# Nanobody mutations at the interface with a Bacteroidota/Chlorobiota DNA-binding protein

The starting design is a 124-residue nanobody that sets all three CDRs against a DNA-binding protein from the Bacteroidota/Chlorobiota group. All structures and binding outcomes here are computed, and none has been measured.

Target: MTIEEIQNICQQLRGVTEDIKWENHLCFNVGGKMFLVTAPDSTPATASFKVPDEIFEEVAAKKGFSPAAYLARYKWVYVDNINRLNLEEWQAYIKQSYDLIFAKLPTKIRKEISLNN

Starting design: QVQLQESGGGLVQPGGSLRLSCAASGFTFSNSIMSWVRQAPGEGREWVSGILPGLDVTDYADSVKGRFTIARDNVKNTLYLLMDSLKSDDTAVYYCAKVRYLGPPGDLGPISSWGQGTQVTVSS

Numbering is sequential along each chain, and residues are the nanobody's unless assigned to the target. I33, L52 and L102 gather around the target's aromatic loop residues W22 and Y70. In CDR3, K98 forms a salt bridge with target E23, and the backbone hydrogen-bonds to target N24, H25 and A69. Each design is made from and compared with the reference, the best design so far.

## The CDR3 backbone and the CDR1 serines

S35A with G103F is predicted to bind far worse. In the reference, S35 in CDR1 has no steady target contact, while G103 in CDR3 shares a backbone hydrogen bond with target A69. The mutant cannot be placed reliably. A phenyl ring may crowd that close approach, but the two mutations are not separated.

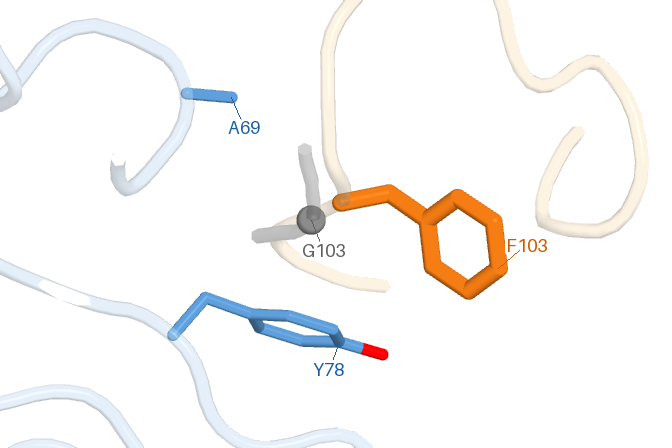
G103F beside target A69 and Y78, with the old side chain gray, the new one orange and target residues blue. Here and below, any dashes link polar atoms that lie close in one sampled model; the text counts only contacts that most of the models share.

G50E with G103I sends computed binding sharply down. G50 in CDR2 only grazes target Y70, and the mutant has no dependable binding geometry. Either glycine site may lack room for its new side chain.

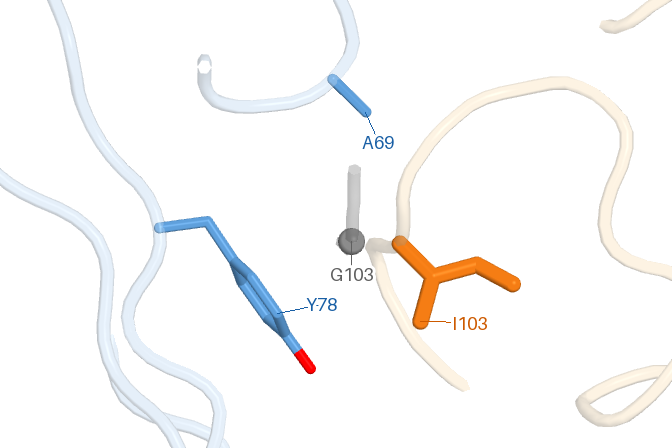
G103I with target A69 and Y78.

With S32A and S35K, the modelled interaction gets much weaker. Alanine lacks the hydroxyl that bonds S32 to target E23, and K35 brings a long, charged chain that merely brushes target Y70. N31 also loses its hydrogen bond to the backbone of target W22. Either mutation could be responsible, and the starting design remains the reference.

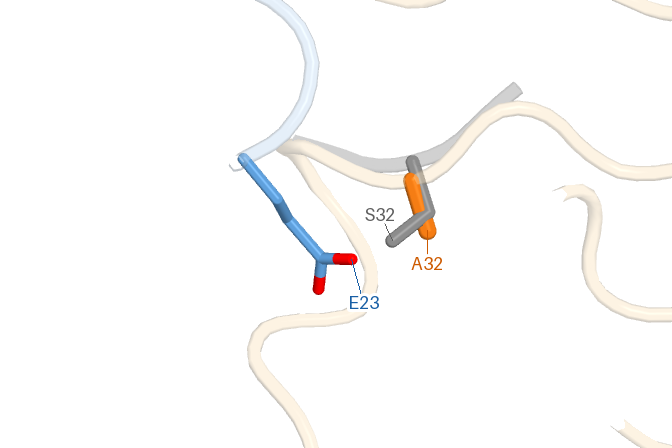
S32A with target E23.

## Around target W22 and Y70

L102I, in CDR3, is expected to enhance affinity and becomes the reference. Isoleucine keeps leucine's contacts with target W22 and Y70 and its backbone hydrogen bond to target H25. It gives up target A69, and P105 leaves target A68. These losses do not explain the gain, although branching nearer the backbone may fit the aromatic pair better.

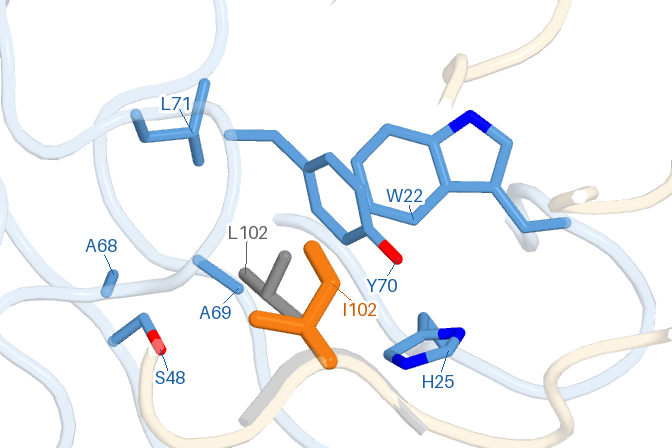
L102I among target W22, H25, A69 and Y70.

I102Y is expected to hurt badly. Whereas isoleucine nestles against target W22 and Y70, the tyrosine design yields no trustworthy complex. The site probably suits a compact aliphatic group better than a large ring with a polar tip.

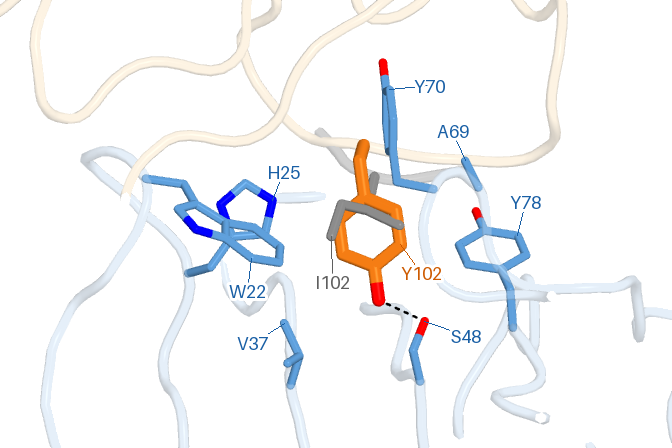
I102Y among target W22, H25, Y70 and Y78.

Combining L52W and G103L makes computed binding drop steeply. L52 in CDR2 lies against target W22, Y70 and L71, where tryptophan may be too large. Leucine could equally disrupt the backbone bond from position 103 to target A69. The mutant's placement is too uncertain to tell.

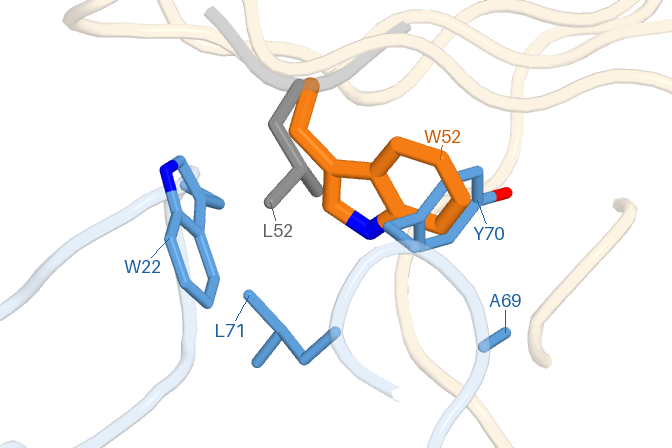
L52W, laid onto the earlier design's pose, with target W22, Y70 and L71.

The CDR2 pair I51V and V57I is predicted to bind better, and both are carried forward. Position 51 stays at the fringe of target Y70. The longer I57 keeps target Y70 and also reaches target Y74, while the P53 backbone gains a hydrogen bond to target W22. Added hydrophobic contact is a plausible cause, though neither mutation is tested alone.

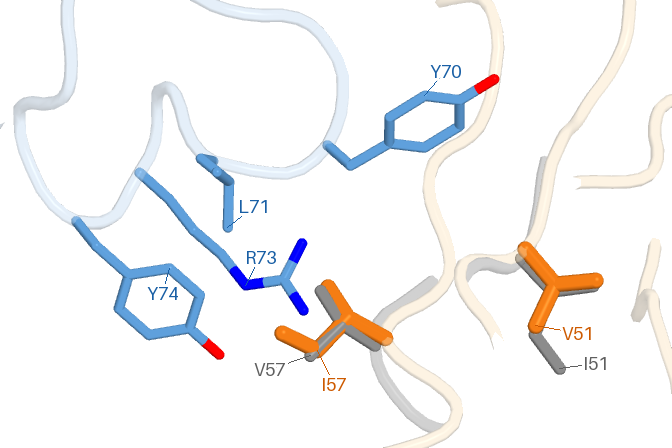
V57I and I51V with target Y70, L71, R73 and Y74.

I33L with Y101G is expected to reduce affinity greatly. L33 in CDR1 still meets target W22 and Y70. In CDR3, however, Y101 covers target N24, H25, A39 and S42, whereas glycine only skims target H25. The hydrogen bonds from N31 and P53 to target W22 also disappear. Losing the ring and loosening the loop probably matter, but I33L may contribute.

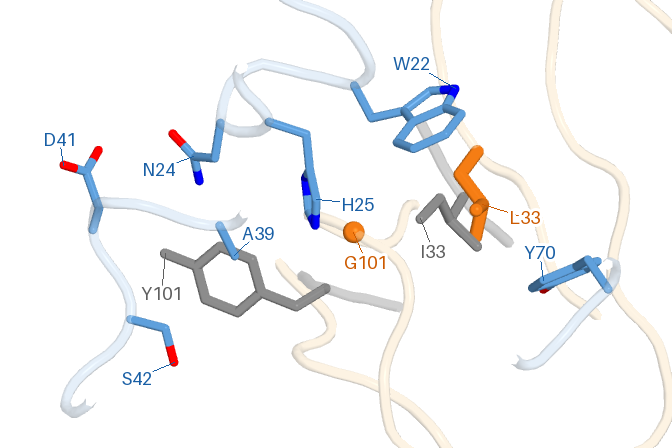
Y101G and I33L with target W22, N24, H25, A39, S42 and Y70.

With P53G and G109S, the modelled interaction gets stronger, making this design the reference. G53 in CDR2 loses proline's ring contact with target W22 but keeps the backbone hydrogen bond. Position 109 in CDR3 has no lasting target contact before or after. Elsewhere, L55 now meets target W22, S35 hydrogen-bonds to target Y70, and framework W47 rests against that same tyrosine. A more flexible CDR2 may let the interface settle, although a role for G109S cannot be excluded.

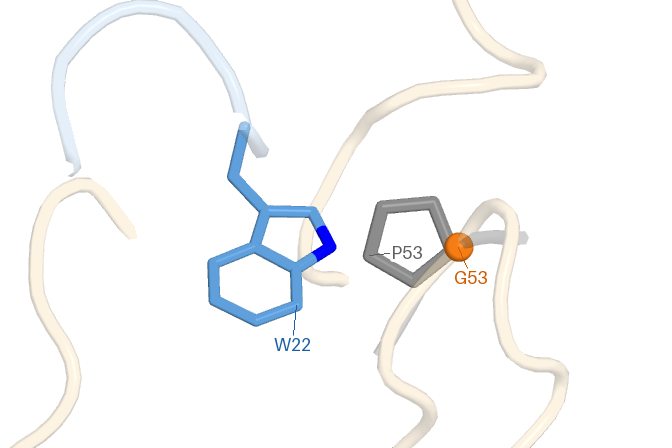
P53G with target W22.

## The middle of CDR3 and the end of CDR1

Y101A with G103F is predicted to bind much worse. Alanine gives up tyrosine's contacts with target N24, A39 and S42, and F103 loses the backbone bond to target A69. I102 also parts from target Y70, and the reference's salt bridge between D59 and target R73 breaks, suggesting a disturbance beyond CDR3.

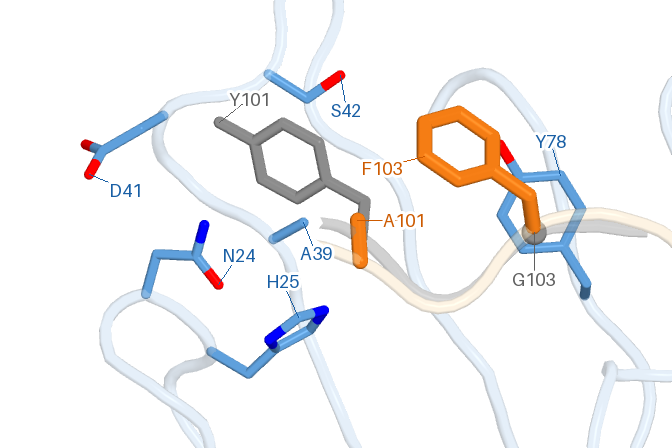
Y101A and G103F with target N24, A39, S42 and Y78.

S35D with Y101R leaves computed binding about the same, and neither is kept. Aspartate preserves the hydrogen bond to target Y70, although W47 loses contact with that ring. Arginine retains only target S42 from tyrosine's patch. Its long chain may partly replace the ring, or the mutations may offset each other.

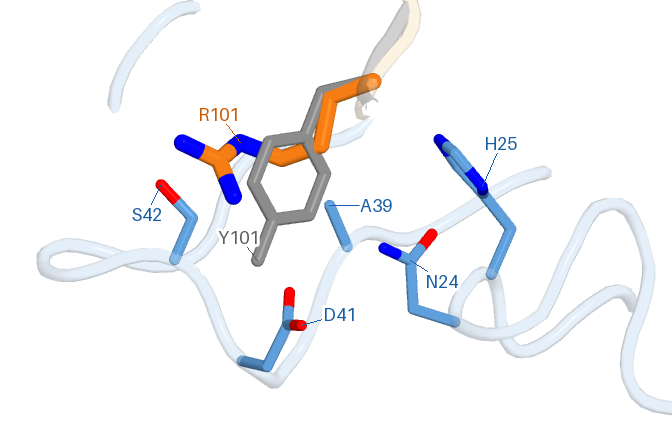
Y101R with target N24, A39, D41 and S42.

Y101P and G103H together weaken the modelled interaction severely. No reliable complex emerges to show what happens at target N24, A39, S42 or A69. Proline removes the aromatic ring and restricts the backbone, while histidine adds bulk, so either could distort CDR3.

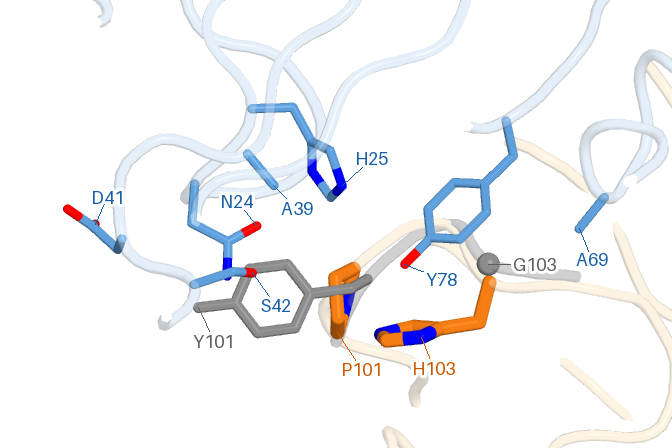
Y101P and G103H with target N24, A39, S42, A69 and Y78.

G103M alone is expected to hurt greatly. Methionine reaches target Y78 and P104 picks up target S66, but the backbone bond to target A69 is lost. So are the S35 and W47 contacts with target Y70 and the D59 salt bridge to target R73. This design isolates position 103 and suggests that bulk there pushes the nanobody out of position.

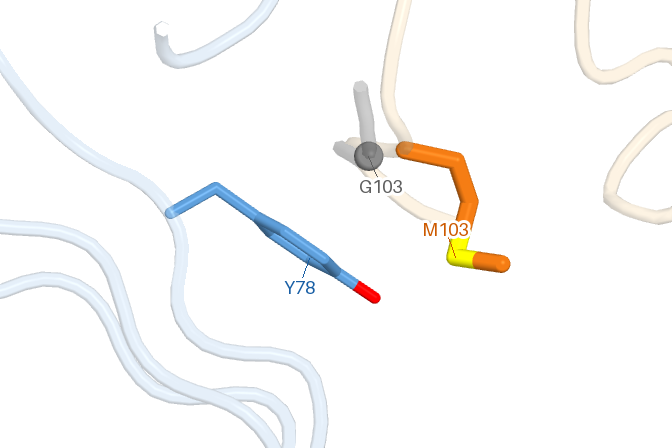
G103M with target Y78.

After S35F, computed binding goes far down. Phenylalanine cannot replace serine's hydrogen bond to target Y70, and the mutant's binding geometry is unresolved. The ring is probably too large for this site.

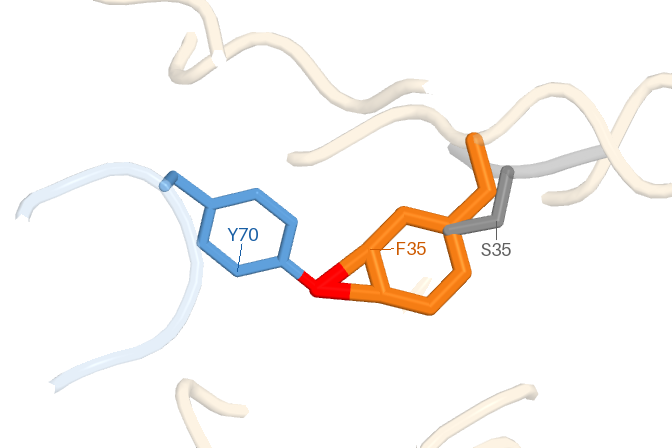
S35F with target Y70.

## Along the CDR2 and CDR3 loops

G53P with I102L, restoring two starting residues, is predicted to bind worse. Proline lies against target W22 without the backbone hydrogen bond, and leucine regains target A69. S35 and W47 lose target Y70, and L55 loses target W22. Hydrogen bonds gained from S32 to target E23 and from Y101 to target D41 apparently do not compensate, so G53 and I102 stay.

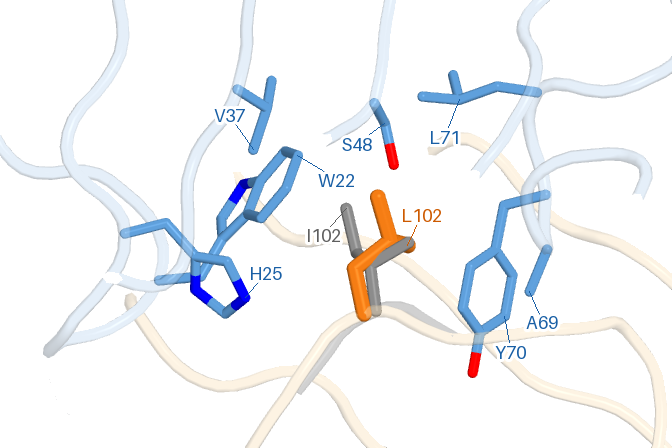
I102L among target W22, H25, A69 and Y70.

G103S with P104V is expected to make little difference and is not adopted. Serine keeps the backbone bond to target A69 while touching target Y78. Valine preserves proline's contact with target Y78 and adds target S66. At least beside V104, a small side chain seems to fit at position 103.

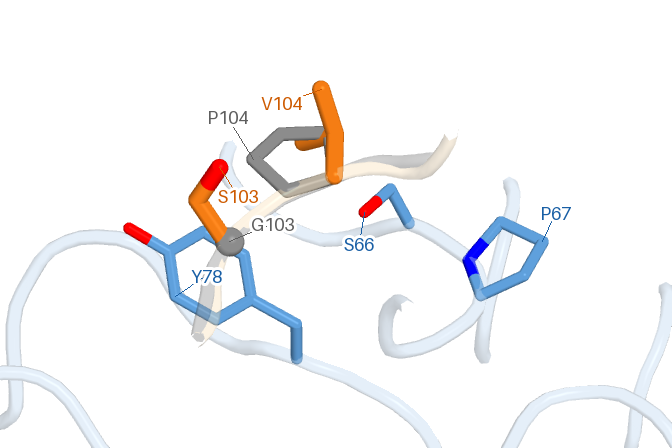
P104V and G103S with target S66, P67 and Y78.

V51I with I57V leaves the modelled interaction essentially unchanged, and the reference stands. Position 51 remains marginal to target Y70. I57, which in this reference meets target Y70 and L71, keeps only the tyrosine when shortened to valine. The pair's earlier benefit may therefore depend on the surrounding sequence.

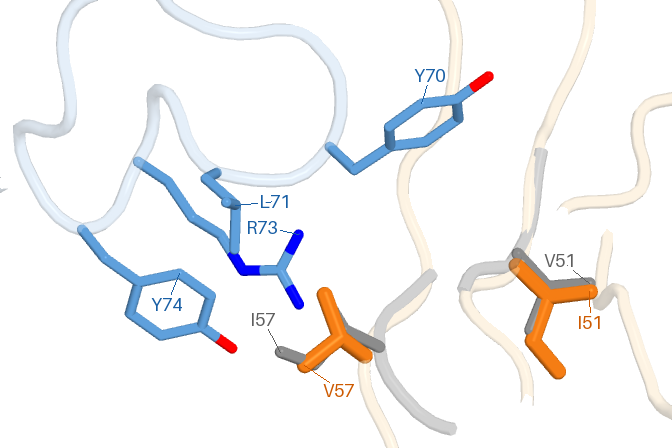
I57V and V51I with target Y70, L71, R73 and Y74.

## The complete interface

The best design overall carries I51V, P53G, V57I, L102I and G109S. It is predicted to bind far better than the starting design, and its interface is modelled with confidence.

Final design: QVQLQESGGGLVQPGGSLRLSCAASGFTFSNSIMSWVRQAPGEGREWVSGVLGGLDITDYADSVKGRFTIARDNVKNTLYLLMDSLKSDDTAVYYCAKVRYIGPPGDLSPISSWGQGTQVTVSS

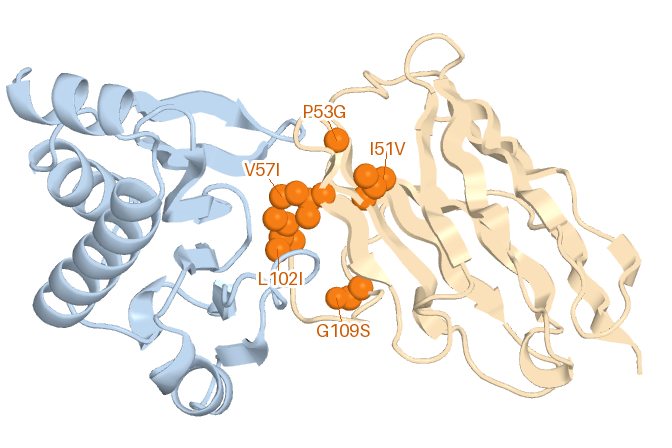
The final complex, with the target pale blue, the nanobody pale orange and side chains that differ from the start as orange spheres.

## What the target wants from a binder

The predictions favor a hydrophobic surround for target W22 and Y70, built from aliphatic I33, L52, L55, I57 and I102 together with W47. At position 102 they prefer isoleucine to leucine and strongly disfavor tyrosine. Isoleucine and valine can trade places at 51 and 57 in the final design. Glycine at 53 accompanies better computed binding, though it is never tested alone.

The favored polar contacts are salt bridges from K98 to target E23 and from D59 to target R73, plus a hydrogen bond to target Y70 from a short side chain at 35, serine or aspartate. CDR3 should keep its backbone bonds to target N24, H25 and A69, with glycine or perhaps serine at 103. Position 101 appears to need a large side chain, tyrosine or possibly arginine.

The predictions argue most clearly against bulk at 103 and 35. Glycine, alanine and proline at 101 also look unfavorable, although each appears only alongside another mutation.